Q: The site on this Pseudomonadota toxin mixes hydrophobic side chains with charged ones. How can a binder cover the first without burying the second unpaired?

The target sequence: MPASKRLRISGPARTDLAAIGKYTEREWGADQKRKYLDCIRQCLKSLAQNPALGMHRDDIDQGLKSHPVERHMIFYRESVNEIVIVRILHQSMDVEVNGARS

The starting 91-residue minibinder: MSEAERAALTLLERAILERMQKGMDFVEQLIRRLKESGGGDGELAEALEERLRRMERIYFRFLKFMIKRAQRQYEEDPDMEWLDELIEDDQ

Co-folded model of the target and the binder:
């Protein structure tokens, strides 16, 4: 019943995705790149349909959310009409994961 | 700033985060090995733990900067057509 929100991807997030694809292809080949990026694509579509799936990340910036996909973390914002993908970073780069025991 | 320059900055940010994370991992490894040898509550262990805390604070500030900078750079592409092409590009 609730319509999917409009999905927007920031310039930096597009660069992140290209870098992830290039790295994955170099390390494991084109088939693995395709599968991995497709997993991310499906996750982005799922977030557009249900933005509440993410964890609140006000520790980084007010209103920011994150959601894991494979070995990466999607950082995004939800507004009334849209979801904006801000960055996609490897999980080892996420302070919440690294600093949860500090 | 051109689109190419913005992409280069994004790639640089990724590289900086990676190097900072590797540095913190190295210090964590040193602390772990020191604790295994029984030196975990000595002067060296305290110094390493303090360094790790400082590195984590700097890392967190940089991550916040990266997120805030990215939030100001939206693309006008209304769907994921470019991502579909990236996925299908068998280089």
């Amino acid at each position: 019943m609730p319509a999917s929100k409009r999905l927007r991807i920031s310039g930096p997030a597009r660069t992140d995705l290209a870098a992830i694809g290039k790295y994955t292809e170099r390390e494991w080949g084109a088939d693995q790149k395709r599968k991995y990026l497709d997993c991310i694509r499906q996750c982005l579509k799922s977030l557009a349909q249900n933005p509440a799936l993410g964890m609140h990340r006000d520790d980084i910036d007010q209103g920011l959310k994150s959601h894991p996909v494979e070995r990466h973390m999607i950082f995004y914002r939800e507004s009334v009409n849209e979801i904006v993908i801000v960055r996609i970073l490897h999980q080892s780069m996420d302070v919440e994961v690294n600093g949860a025991r500090s | 700033m051109s689109e190419a320059e913005r992409a280069a900055l994004t790639l640089l940010e990724r590289a900086i985060l990676e190097r900072m994370q590797k540095g913190m991992d190295f210090v964590e490894q040193l602390i772990r090995r020191l604790k295994e040898s029984g030196g975990g509550d000595g002067e060296l262990a305290e110094a390493l733990e303090e360094r790790l805390r400082r590195m984590e604070r700097i890392y967190f500030r940089f991550l916040k900067f990266m997120i805030k900078r990215a939030q100001r750079q939206y693309e006008e592409d209304p769907d994921m057509e470019w991502l579909d092409e990236l996925i299908e590009d068998d280089q």

A: Comparing mutants gives clues. Every structure and effect here is predicted, and none is measured. Substituted residues are the binder's, and the partners they touch are the toxin's.

Q: Take Gln21 to Ala, Glu76 to Val and Leu83 to Trp. Gln21 touches Ser92, Glu76 grazes Arg8, and Leu83, in helix 3, meets Arg41. Which binds more strongly, mutant or original?

A: The mutant is predicted stronger and becomes the current lead. Ala21 touches Met93 and Val76 still grazes Arg8. Trp83 reaches Leu17, Leu37, Ile40, Arg41 and Leu44, so its broad ring may bury more hydrophobic surface.

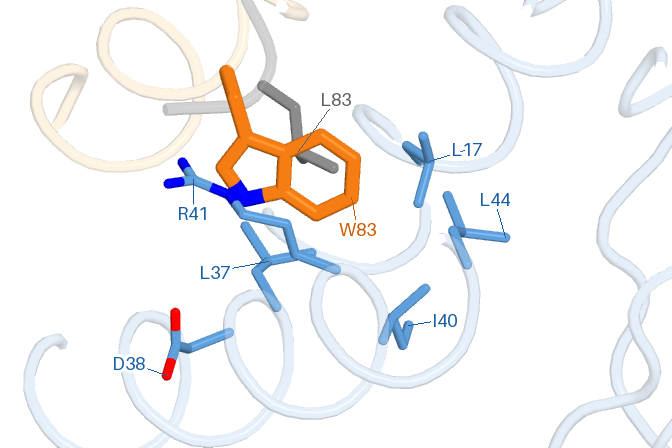
Leu83 to Trp, with the old side chain gray, the new orange, and toxin residues including Leu37, Arg41 and Leu44 blue. Dashes in these pictures mark polar contacts in a single prediction; the description keeps to bonds found in a majority of the models.

Q: Should I expect a boost from Thr10 to Arg, Leu17 to Asn, Tyr59 to Gln and Tyr74 to Arg? Thr10 touches Pro12 and Thr15, Leu17 meets Met93, Tyr59 hydrogen-bonds to the Met93 and Val95 backbone, and Tyr74 contacts Arg8 and Val84.

A: No, expect a decline. Arg10 bonds to Thr15 and Arg74's backbone to Gly11, but Gln59 loses both backbone bonds, which may outweigh those gains.

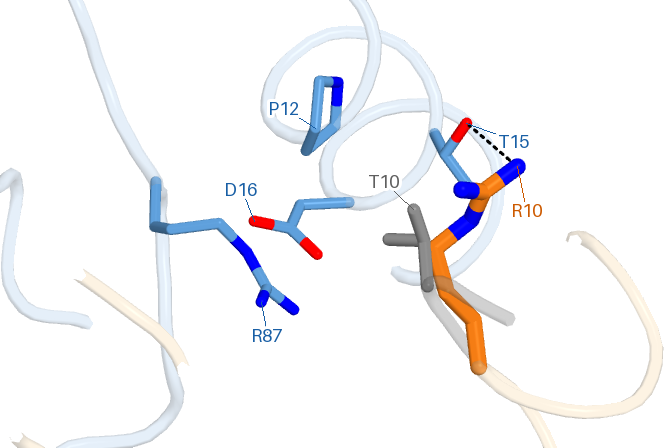
Thr10 to Arg, near toxin Pro12 and Thr15.

Q: Characterise Arg14 to Val, Glu18 to Gln, Glu46 to Lys and Ile87 to Leu. Binder Arg14, in helix 1, pairs with Asp16 and bonds to Ile88's backbone. Glu18 touches Met93, Ile87 meets Arg34, and Glu46 has no steady partner.

A: Unfavourable: predicted binding suffers. Leu87 adds Leu37, but Val14 keeps only Met93, and its lost polar contacts may go uncompensated.

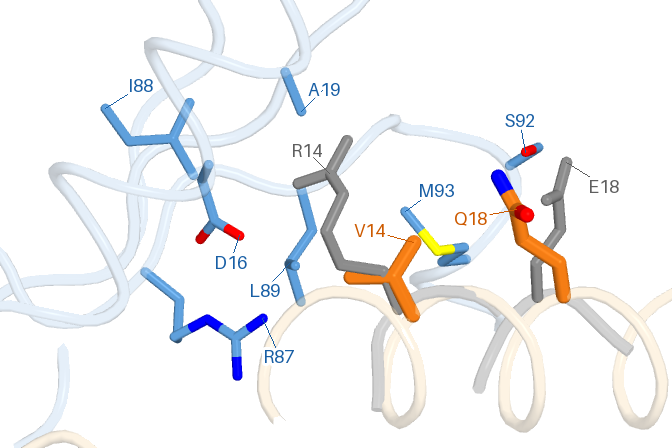
Arg14 to Val and Glu18 to Gln, near toxin Asp16 and Met93.

Q: If we introduce Ala7 to Gln, where alanine grazes Thr15, with Arg14 to Tyr and Tyr59 to Gln, should the binder improve?

A: No, a decline is expected. Tyr14 trades polar bonds for packing against Leu89, and Gln59 exchanges its backbone partners for Ser92. Either could be responsible.

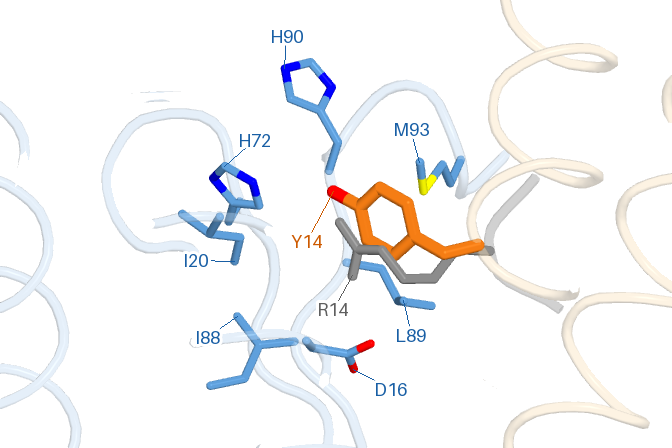
Arg14 to Tyr, near toxin Asp16, Leu89 and Met93.

Q: Stronger or weaker: Ala7 to Arg with Glu13 to Ile? Glu13 forms a salt bridge with Arg87.

A: Far weaker, by prediction. No reliable pose emerges, so blaming the lost bridge is only an inference.

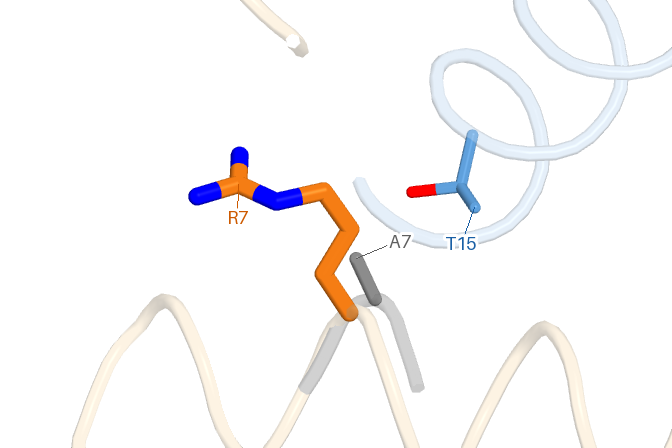
Ala7 to Arg, with toxin Thr15.

Q: In the tail, Asp89 lacks a steady partner, while Asp90 touches Ala30 near Glu25. After Asp89 to Gly and Asp90 to Glu, is binding more or less avid?

A: Apparently neither; modelled binding is about unchanged, and the lead stays. Gly89 is also unengaged, and Glu90 keeps the same charge beside Glu25.

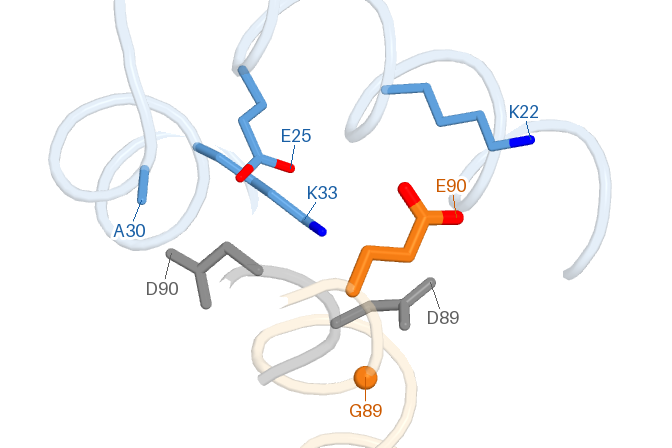
Asp89 to Gly and Asp90 to Glu, near toxin Glu25 and Lys33.

Q: Rank Leu63 to Thr plus Ile87 to Leu against the current lead. Leu63, in helix 2, rests against Ile60.

A: The lead is predicted to bind more strongly. Leu87 adds Leu37, but Thr63 merely brushes Met93, perhaps being too short and polar to cover Ile60.

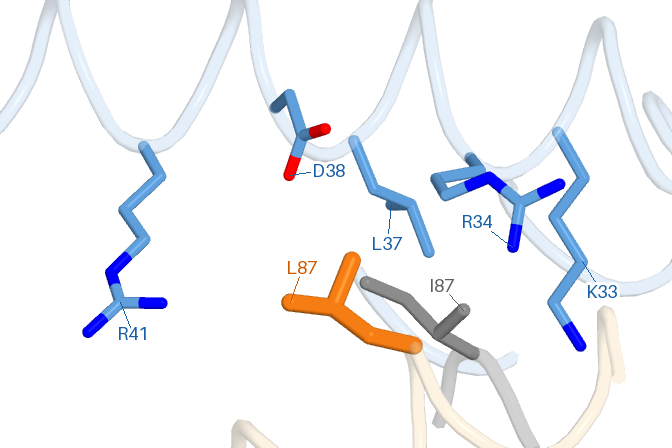
Ile87 to Leu, near toxin Arg34 and Leu37.

Q: Should Arg14 to His, Asp84 to Glu and Ile87 to Leu boost binding? Asp84 pairs with Arg41.

A: No, expect a decline. His14 hydrogen-bonds to Asp16 and Arg87, Glu84 switches to Arg34, and binder Lys68 loses its bridge to Asp61. The rearranged charges may pair less well.

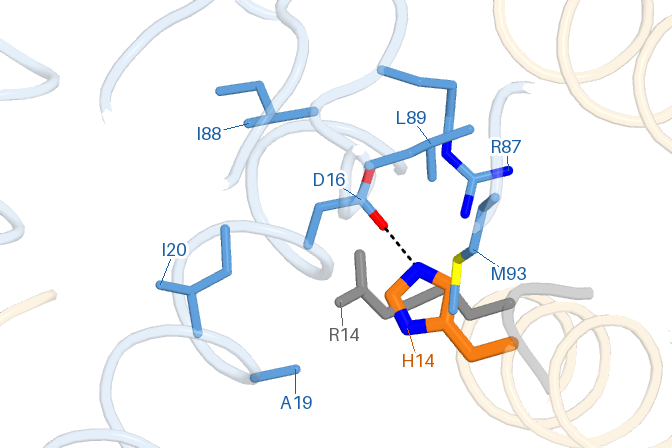
Arg14 to His, near toxin Asp16 and Arg87.

Q: What is the effect of Phe60 to Glu, Gln71 to His and Asp89 to Ser? Phe60 covers Ile60 and Val95; Gln71 bonds to Arg77.

A: Unfavourable, in the model. The pose shifts, His71 moves to Ser10 and Pro12, and Glu60 finds no steady partner. A carboxylate probably suits that hydrophobic patch poorly.

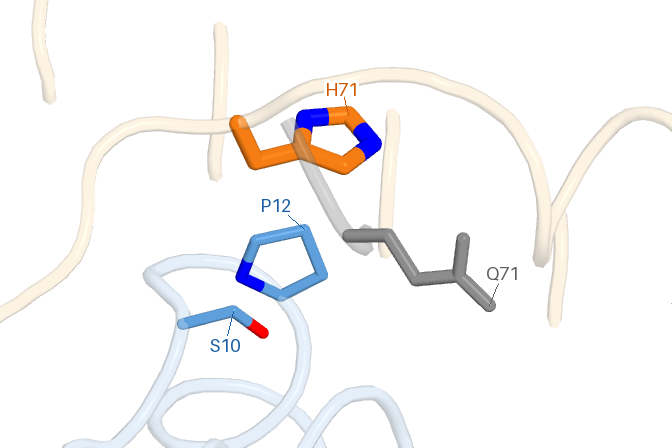
Gln71 to His near toxin Ser10 and Pro12, with the old binder laid onto the new pose.

Q: Would Glu13 to Tyr, beside Arg87, and Leu63 to Phe, beside Ile60, improve the binder?

A: No, expect it to worsen. Phe63 gains neighbours, including Phe75 and Leu89, but Tyr13 loses Arg87. Extra packing may not repay the missing salt bridge.

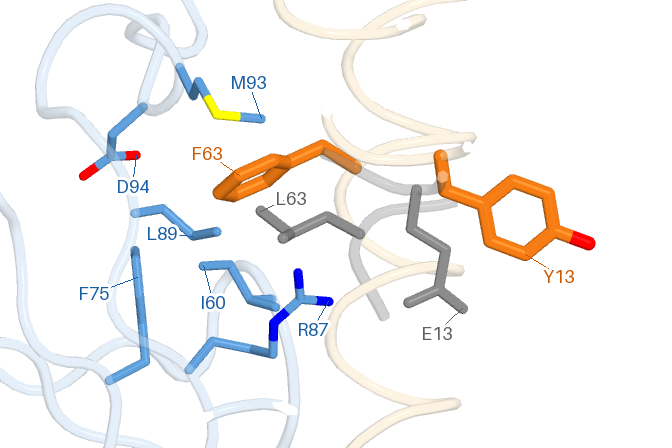
Leu63 to Phe and Glu13 to Tyr, near toxin Ile60, Phe75 and Arg87.

Q: Glu28 pairs with Arg101. Pick the word for Glu28 to Asp with Leu63 to Gly: stronger or weaker?

A: Much weaker, as computed. Asp28 keeps the bridge, whereas Gly63 loses contact and binder Ile67 and Ala70 leave Val86. Glycine removes packing and may loosen the helix.

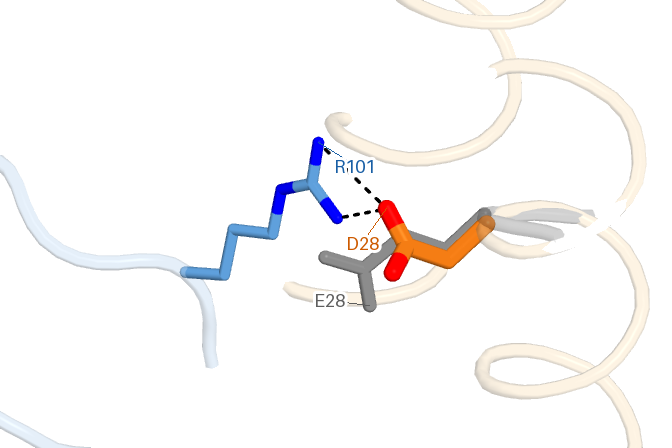
Glu28 to Asp near toxin Arg101, with the old binder laid onto the new pose.

Q: Loop residue Glu75 pairs with toxin Arg14. After Ala7 to Lys and Glu75 to Ser, does the binder hold more or less avidly?

A: More avidly, the prediction says, making this the current lead. Lys7 settles against Thr15, and Ser75 bonds to the strand backbone at Ile9. Lysine's reach or serine's short hydroxyl could explain it.

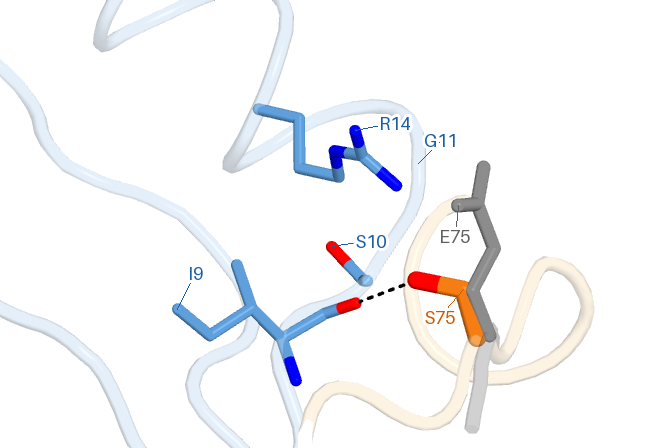
Glu75 to Ser, near toxin Ile9 and Arg14.

Q: Rank Tyr59 to Leu, Ile67 to Tyr and Tyr74 to Phe against that lead. Tyr59 has its backbone bonds, Ile67 sits among Leu64, Phe75, Val86 and Arg87, and Tyr74 touches Arg8.

A: The lead is predicted stronger. Leu59 has no hydroxyl for those bonds, and bulky Tyr67 swaps Val86 for Ile60; both are plausible costs.

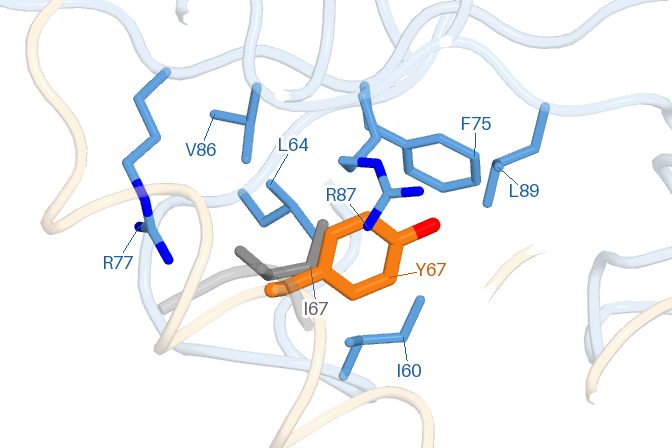
Ile67 to Tyr, near toxin Leu64, Phe75 and Val86.

Q: Should I expect a boost from Leu11 to Arg, Glu56 to Leu and Gln73 to Pro? Leu11 touches Thr15, Glu56 pairs with Arg101, and Gln73 bonds backbone to backbone with Gly11.

A: No, expect a decline. Leu56 finds Val95 but surrenders the bridge, Arg11 only skims Thr15, and Pro73 disengages, possibly because proline constrains the loop and lacks an amide hydrogen.

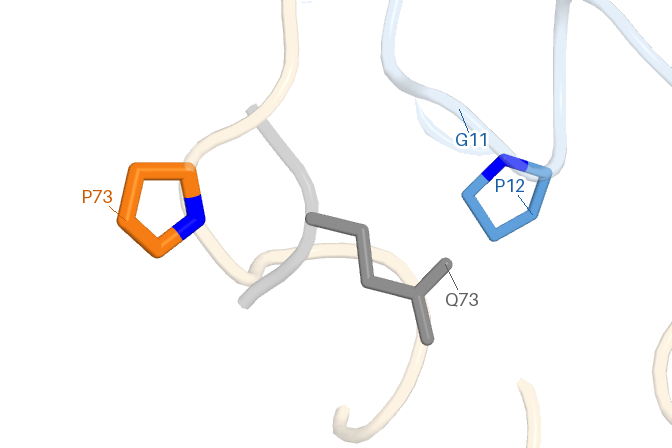
Gln73 to Pro, near toxin Gly11 and Pro12.

Q: Characterise Glu18 to Asp, Phe60 to Trp, Leu63 to Ile and Leu86 to Phe. Glu18 touches Met93, Phe60 and Leu63 share Ile60, and Leu86 covers toxin Leu17 and Ala18.

A: Unfavourable: computed binding suffers. Both new rings make contacts, but Ile63 moves to Leu89, and binder positions 17, 18 and 21 all leave Met93. Uncovering that methionine may matter.

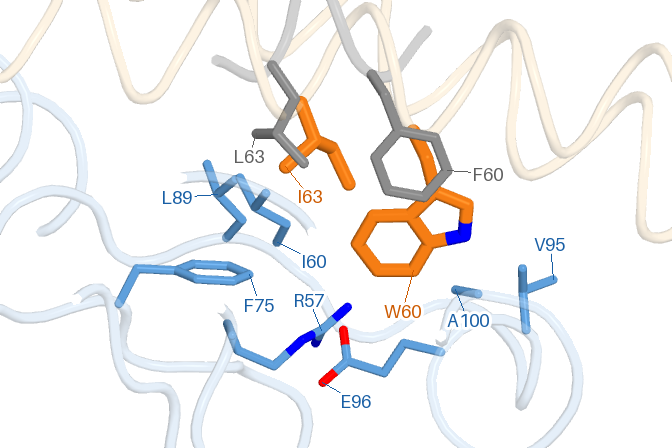
Phe60 to Trp and Leu63 to Ile, near toxin Ile60, Leu89 and Val95.

Q: Would Met24 to Lys, Ala70 to Val and Leu86 to Val bring improvement? Met24 touches Val95; Ala70 nestles among Pro12, Val86 and Arg87.

A: No, a decline is expected. Lys24 hardly reaches Val95, Val70 keeps only Val86, and Val86 of the binder keeps only toxin Leu17. Valine may be too bulky at 70 and too short at 86.

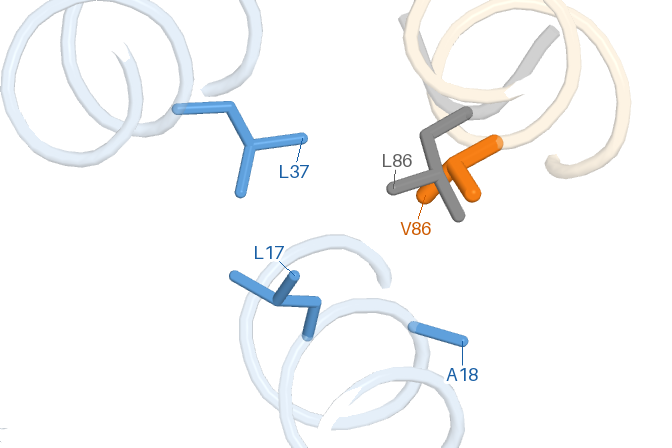
Leu86 to Val, near toxin Leu17, Ala18 and Leu37.

Q: Stronger or weaker: Arg14 to Tyr, Ala21 to Leu, Gln71 to Glu and Asp89 to Glu? Their present partners include Asp16, Met93, Arg77 and Lys33, respectively.

A: Stronger, by prediction, so this becomes the current lead. Tyr14 covers Leu89 and Met93, Leu21 touches Met93, Glu71 pairs with Arg77, and Glu89 with toxin Arg14. Tyr14 also appears in a weaker mutant, so context seems important, perhaps including these salt bridges.

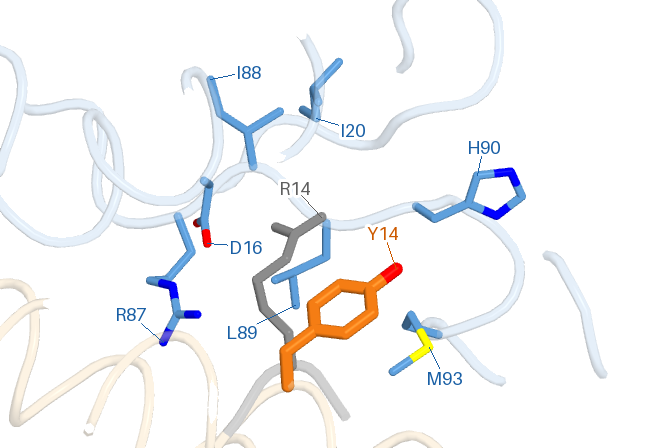
Arg14 to Tyr, near toxin Leu89, His90 and Met93.

Q: Which design is best overall?

A: That one, predicted to be far better than the start. It carries Lys7, Tyr14, Leu21, Glu71, Ser75, Val76, Trp83 and Glu89.

Its sequence: MSEAERKALTLLEYAILERMLKGMDFVEQLIRRLKESGGGDGELAEALEERLRRMERIYFRFLKFMIKRAERQYSVDPDMEWWDELIEEDQ

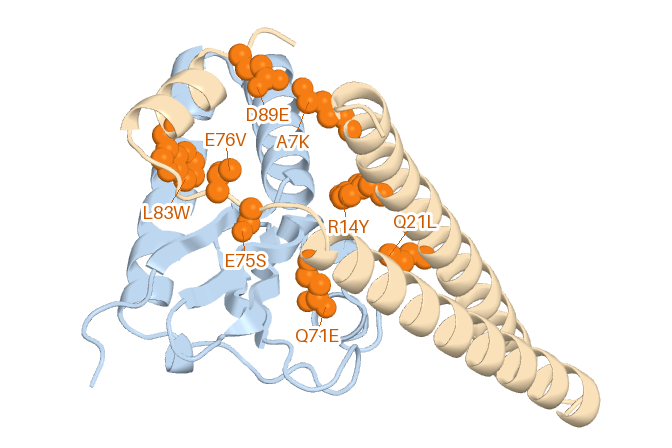
The final complex, with toxin pale blue, binder pale orange, and side chains that differ from the start as orange spheres.

Q: What does this target want from a binder?

A: No substitution appears alone, so individual roles are inferred. The predictions favour hydrophobic packing from binder Phe60, Leu63, Ile67 and a small Ala70, cover for toxin Met93 from helix 1, and Trp82, Trp83, Leu86 and Ile87 against the toxin's helices.

They also favour acids at binder 13, 71 and 89 facing toxin arginines, Tyr59 bonding to backbone, and a loop around Ser75 that follows the toxin's strand. They argue against removing the charge at 13, adding one at 60, replacing Tyr59 or shrinking Leu63. Extra contacts alone, as with Phe63 or Leu87, do not ensure stronger predicted binding.